# Substitutions in a minibinder against a PE-PGRS family protein

This site on a bacterial PE-PGRS family protein presents a mixed chemical surface. Its strands, helix and loops place nonpolar side chains beside charged groups and exposed backbone, so a binder must cover hydrophobic patches while compensating any polar groups it removes from water.

Target sequence: MITVNVKPGSKKGPLVQTHDDGTLTIYVPERAVDGKANEAVTKLLAAHLGVPKSRLELVSGATARVKRFRVTP

Starting minibinder, 93 residues: SKELEERLIKFLARKLKGLSEKAVRELYNMIKEMSEKKLSVKERKKIIKEFVEKNKLSALPAMFLYMFADAEDPFDYLMRALRVDEEIERRRQ

A model of the two together, with the target as the first chain:
Amino acid sequence: MITVNVKPGSKKGPLVQTHDDGTLTIYVPERAVDGKANEAVTKLLAAHLGVPKSRLELVSGATARVKRFRVTP
Amino acid sequence: SKELEERLIKFLARKLKGLSEKAVRELYNMIKEMSEKKLSVKERKKIIKEFVEKNKLSALPAMFLYMFADAEDPFDYLMRALRVDEEIERRRQ
């Protein structure tokens, strides 16, 4: 289980910030209102983990800033 | 500028604790080269893999470095990472 704090609509993105507690902050330029932020976050998380996007499952937080992902086999 | 270069080197040293100053400066030059020579993702991953193995980096530092392979512009990615780090440091004071 991977916890991601999402910062949409950010000029700092695309960017992955790691924290000592094992959580991530992911900055994306896509705004939440445009409906593209979740895909951008998933793409960047997949790149960070070195896995294809198809192995990532969003398990909670589809409409929330804090999201939790699982890597599937 | 030399001031920006030193800020970037210090940032990398904080992210990759335990590396010698020489190794950190090597990493900085690697990232700069990736952008200047427009290295492919494959070329970037090879260079990063060699650096990770040479310096015996653990999984978390290695994951940080592999972001430069997938970035549109590795040096720009480093610059944006520095900006976020400096903003966080300011809030702690």

All structures and binding effects described here are computed, and none is measured experimentally. Each round modifies the template, meaning the best design so far, and is compared with it. All substitutions are in the binder.

(1) The substitution p.Lys15Tyr, in helix 1, is predicted to be damaging. The lysine only grazes target Gln17 and Thr18, and the variant cannot be placed reliably on the target. Such marginal contacts do not explain the loss.

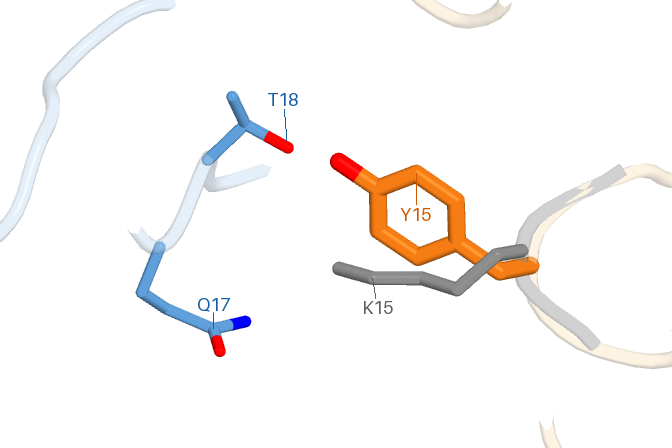
The p.Lys15Tyr variant overlaid on the template pose near target Gln17 and Thr18, with the old side chain gray, the new one orange and target residues blue. Here and below, any dashes link polar atoms that lie close in one sampled model; some don't hold up in repeat predictions, and the text doesn't count them.

(2) With p.Tyr77Trp, in helix 5, predicted affinity decreases. The tyrosine rests against target Leu15 and hydrogen-bonds to the backbone of Val16, whereas the variant has no dependable binding geometry. Tryptophan is larger and lacks the hydroxyl, so it probably cannot serve both roles.

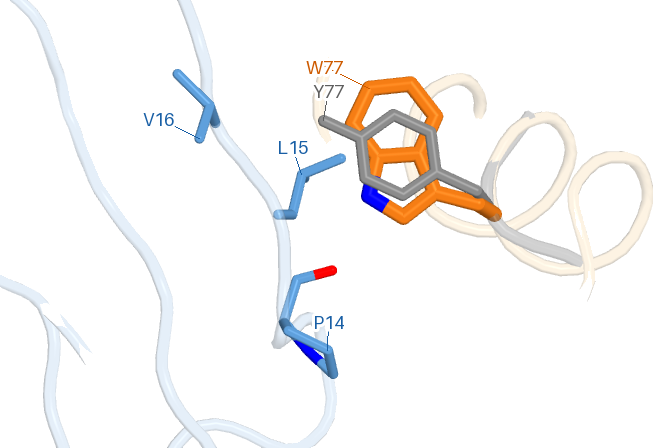
The p.Tyr77Trp variant overlaid on the template pose, with target Pro14, Leu15 and Val16.

(3) In helix 4, p.Tyr66Arg is predicted to be strongly advantageous. The tyrosine has no persistent target contact, while arginine hydrogen-bonds to the backbone of target His48 and lies against Gly50. Its long side chain and guanidinium donors plausibly suit the carbonyls exposed where the target helix ends. This variant becomes the template.

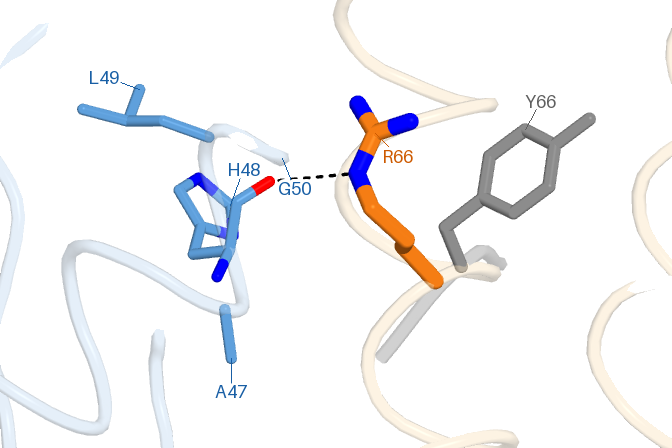
The p.Tyr66Arg substitution beside target Ala47, His48, Leu49 and Gly50.

(4) The helix 5 pair p.Arg80Leu + p.Ile88Asn is predicted to be severely deleterious. In the template, Arg80 hydrogen-bonds to the backbone of target Lys12 and Pro14 and leans on Lys12, while binder Ile88 meets target Gln17. The variant yields no credible complex, and this round cannot apportion the loss between the substitutions.

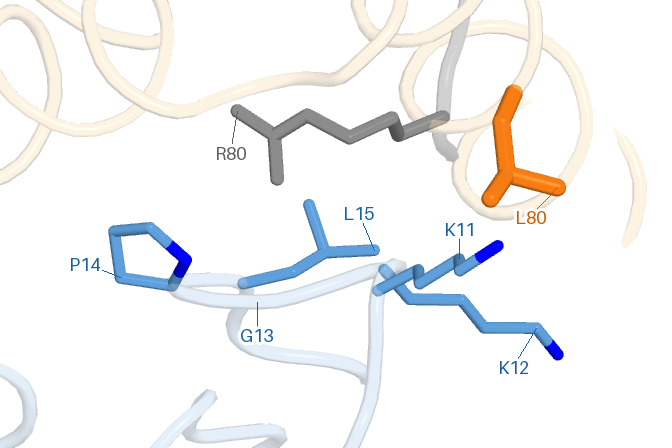
The p.Arg80Leu substitution beside target Lys11 through Leu15.

(5) When p.Arg80Leu is made alone, predicted affinity again decreases sharply, and the binding mode is unresolved. This substitution is therefore sufficient for a large loss, probably because a leucine side chain cannot donate hydrogen bonds to the target loop.

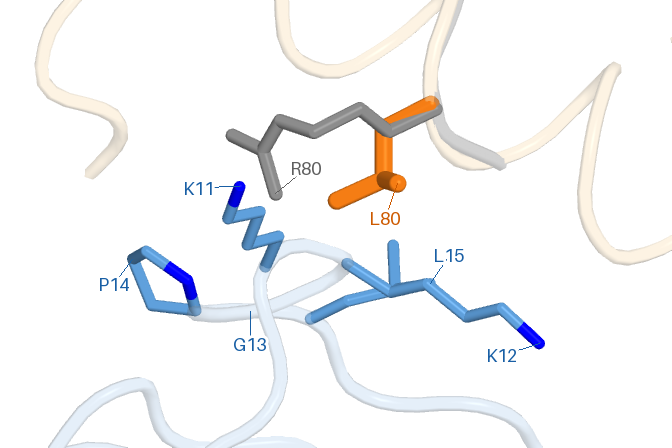
The p.Arg80Leu variant overlaid on the template pose, with target Lys11 through Leu15.

(6) Combining p.Asp70Gly + p.Arg80Glu is predicted to be highly damaging. No reliable complex emerges. Glycine removes the side chain that meets target Ala47 and may loosen helix 4, while glutamate offers acceptors where the target loop appears to need donors. Neither effect is isolated.

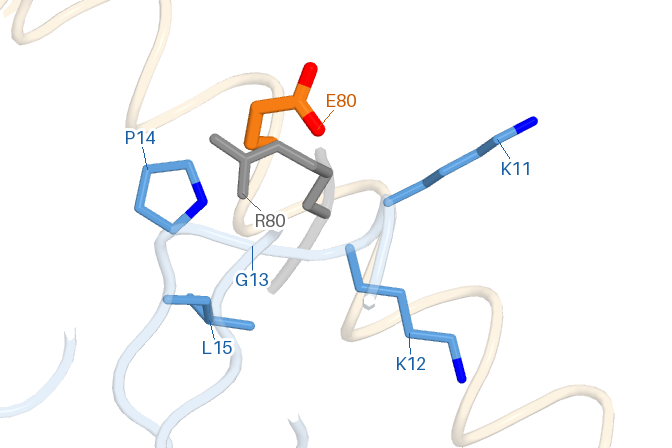
The p.Arg80Glu substitution beside target Lys11 through Leu15.

(7) For p.Lys15Arg + p.Ala81Val, predicted affinity decreases steeply. Binder Lys15 and Ala81 only brush target Thr18 and Leu15, respectively, and the variant's placement is uncertain. A branched valine might crowd the face of helix 5, but the contacts establish no cause.

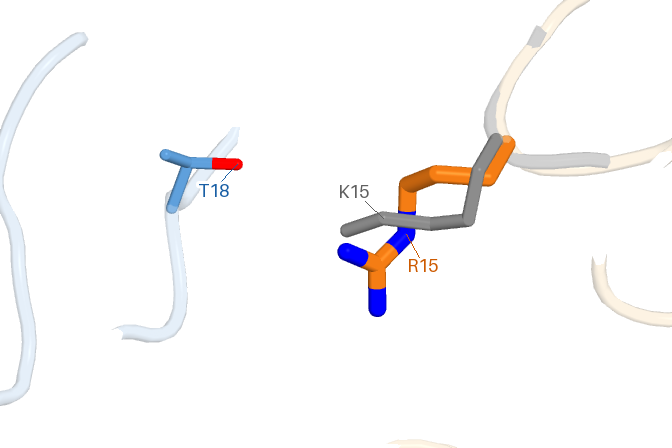
The p.Lys15Arg substitution overlaid on the template pose, with target Thr18.

(8) In helix 4, p.Met67His is predicted to be deleterious. Methionine lies across target Val16, Ala47 and His48. Histidine keeps Val16 and His48 and adds a hydrogen bond to the latter, but loses Ala47. Binder Arg66 also loses its packing against target Gly50, as does binder Asp70 against Ala47. The new bond apparently cannot replace the fit of a flexible, nonpolar chain.

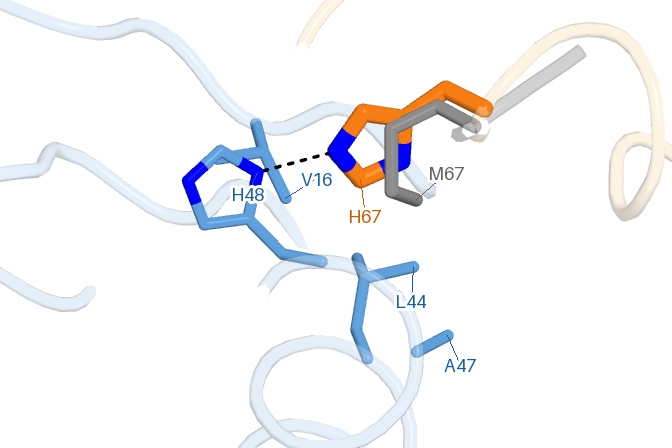
The p.Met67His substitution among target Val16, Leu44, Ala47 and His48.

(9) A large decrease in predicted affinity follows p.Met63Ile, also in helix 4. The methionine sits against target His48 and Leu49, and the variant has no trustworthy docked arrangement. Both side chains are hydrophobic, which suggests that reach and shape matter here.

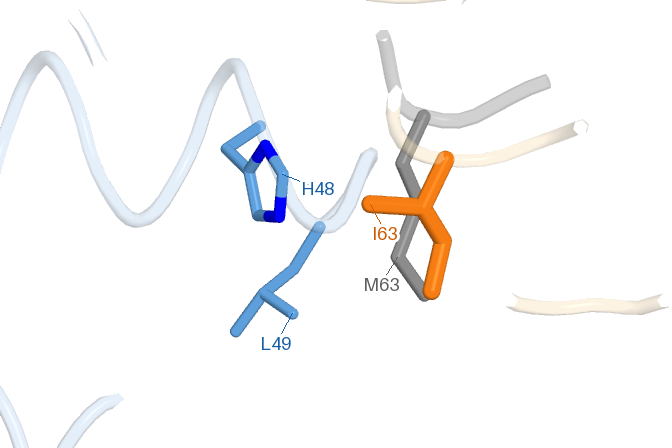
The p.Met63Ile substitution beside target His48 and Leu49.

(10) The substitution p.Arg66Ile is predicted to be severely damaging. The hydrogen bond to the target His48 backbone and the contact with Gly50 give way to glancing contacts with Ala47 and His48. Like the original tyrosine, isoleucine seems unable to engage the end of this helix.

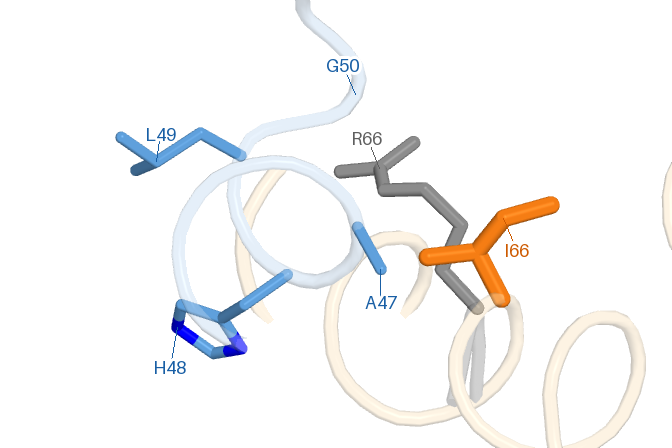
The p.Arg66Ile substitution beside target Ala47 through Gly50.

(11) With p.Asp70Val, in helix 4, predicted affinity increases. Both side chains contact target Ala47, so no new partner accounts for the gain. A nonpolar valine may suit the alanine methyl group better than a carboxylate, which is costly to strip of water. Val70 joins Arg66 in the template.

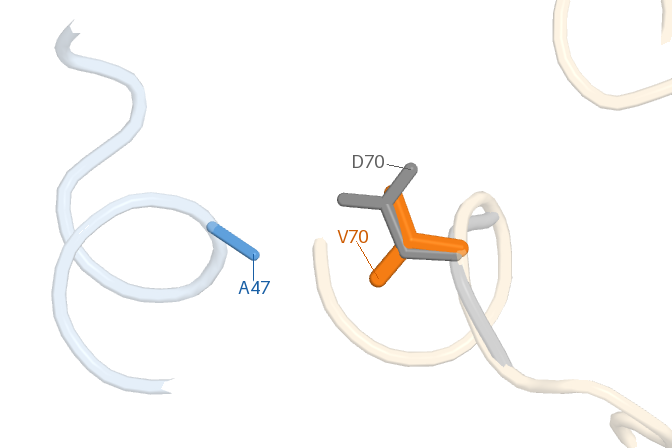
The p.Asp70Val substitution beside target Ala47.

(12) Together, p.Phe64Ile + p.Ile88Ala are predicted to be beneficial. In helix 4, Phe64 hardly reaches target His48, whereas Ile64 settles against target Thr18. In helix 5, Ala88 keeps only a trace of the contact with target Gln17. Binder Lys15 also gains a hydrogen bond to the Thr18 backbone. Closer seating on this strand may explain the gain, although neither substitution can be credited alone. Both enter the template.

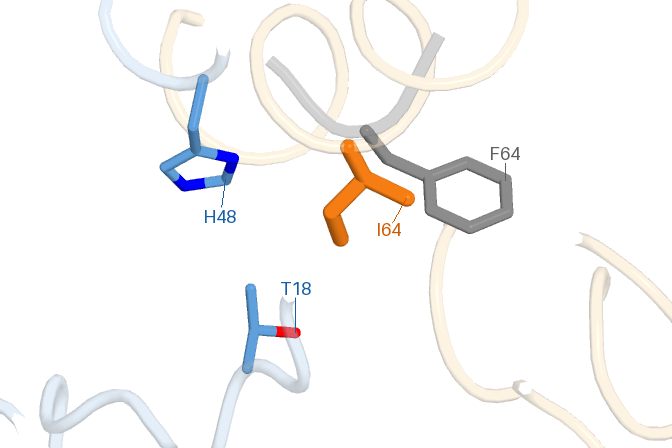
The p.Phe64Ile substitution with target Thr18 and His48.

(13) Repeated on the updated template, p.Met63Ile is again predicted to be strongly deleterious. Isoleucine still touches target His48, but the Leu49 contact and a hydrogen bond from the binder backbone to His48 disappear. Binder Ile64 and Met67 also lose target Thr18 and Val16, respectively. Branching close to the backbone may disturb how helix 4 sits.

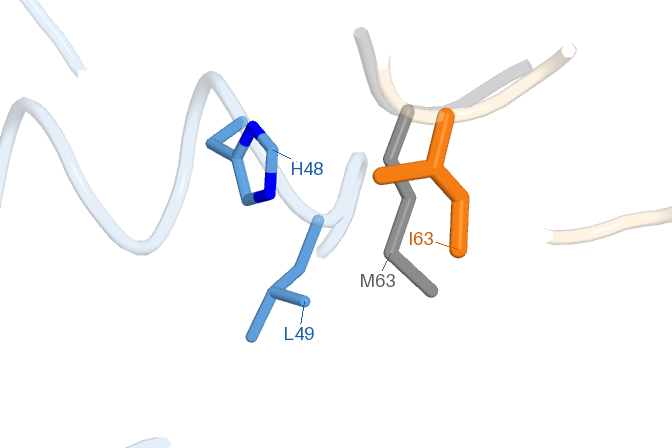
The p.Met63Ile substitution with target His48 and Leu49.

(14) With p.Tyr77Ile, predicted affinity decreases greatly. The variant cannot be positioned with confidence. Isoleucine has neither the ring that covers target Leu15 nor a hydroxyl for the Val16 backbone. Taken with round 2, this suggests that hydrophobic bulk alone is insufficient.

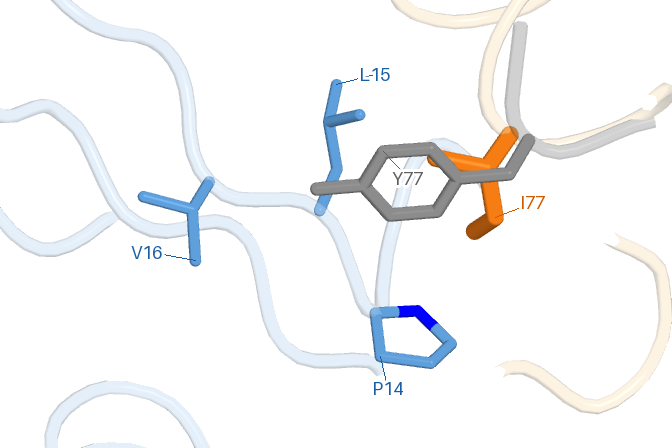
The p.Tyr77Ile variant overlaid on the template pose, with target Pro14, Leu15 and Val16.

(15) Introducing p.Arg80Tyr is predicted to be highly damaging. The modelled complex is too uncertain to assign contacts. A single hydroxyl on a rigid ring probably cannot bridge the backbone of target Lys12 and Pro14 as arginine does.

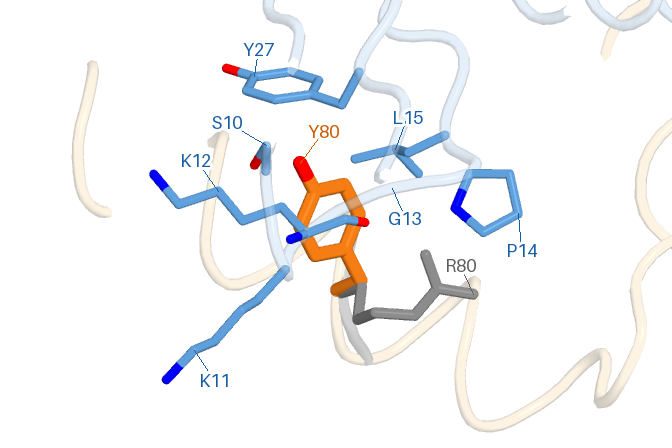
The p.Arg80Tyr variant overlaid on the template pose, with target Ser10 through Leu15 and Tyr27.

(16) At the same position, p.Arg80Gln sharply decreases predicted affinity. Glutamine still rests against target Lys12, but the backbone hydrogen bonds are lost. Alongside the leucine, glutamate and tyrosine variants, this points to a need for arginine's combination of length and donor groups.

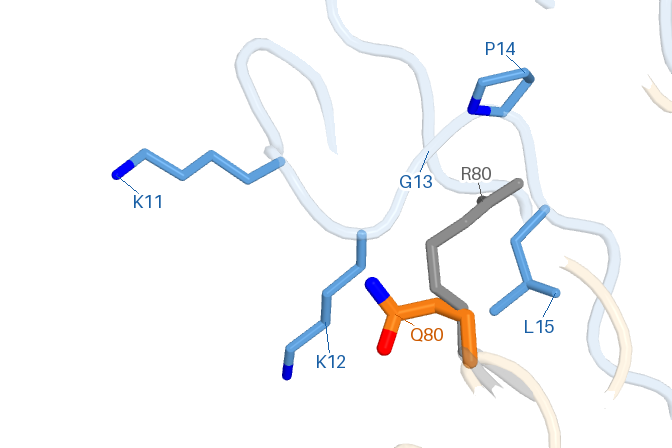
The p.Arg80Gln substitution beside target Lys11 through Leu15.

(17) The pair p.Met63Tyr + p.Glu87Tyr is predicted to be severely deleterious, and gives no dependable binding mode. A rigid ring may fit poorly where binder Met63 meets target His48 and Leu49, and replacing Glu87 in helix 5 removes the charge behind its salt bridge to target Lys12. Their separate contributions are unknown.

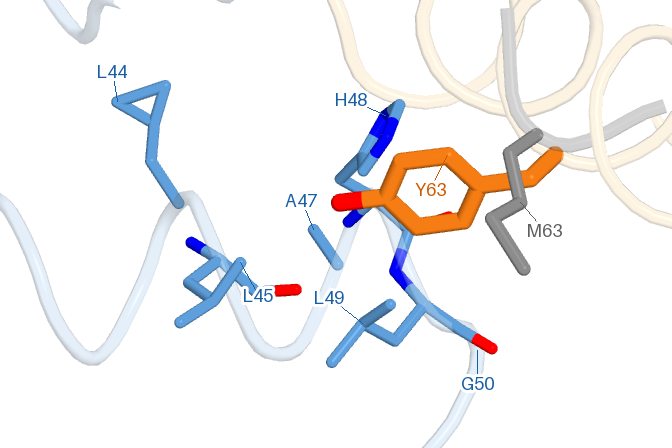
The p.Met63Tyr substitution overlaid on the template pose, with target Leu44, Leu45 and Ala47 through Gly50.

The best design is the template from round 12, carrying p.Phe64Ile + p.Tyr66Arg + p.Asp70Val + p.Ile88Ala. It is predicted to bind far better than the starting design, and its interface is modelled with confidence.

Final sequence: SKELEERLIKFLARKLKGLSEKAVRELYNMIKEMSEKKLSVKERKKIIKEFVEKNKLSALPAMILRMFAVAEDPFDYLMRALRVDEEAERRRQ

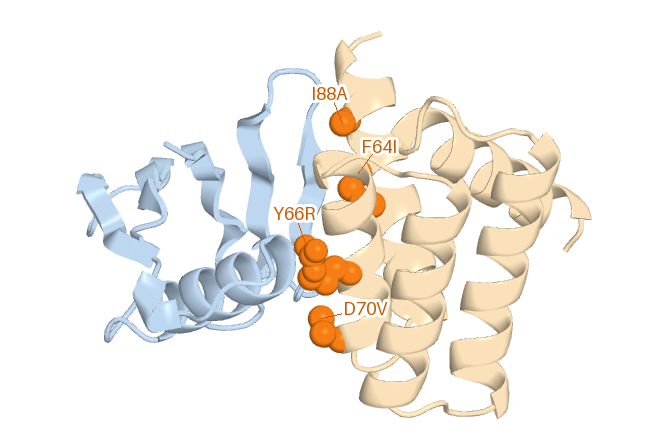
The whole final complex, with the target pale blue, the binder pale orange and side chains that differ from the start as orange spheres.

The predictions favor a binder that hydrogen-bonds to the target backbone at several points and places well-fitted nonpolar side chains between them. Arginine at position 80 serves the target loop at Lys12 and Pro14, arginine at 66 serves the helix end at His48, and tyrosine at 77 serves the strand at Leu15 and Val16. Flexible methionines are preferred at 63, against target His48 and Leu49, and at 67, against Val16 and His48. Binder Lys15 adds a bond to the target Thr18 backbone.

Valine is favored over aspartate at 70, although its Ala47 contact is not among those of the final interface, and Ile64 and Ala88 are supported only as a pair. Binder Val84 covers target Lys12, Leu15, Gln17 and Tyr27, and binder Glu87 pairs with Lys12, but neither is varied alone. The predictions argue against replacing either arginine, exchanging Tyr77 for tryptophan or isoleucine, or placing isoleucine at 63, histidine at 67 or tyrosine at 15.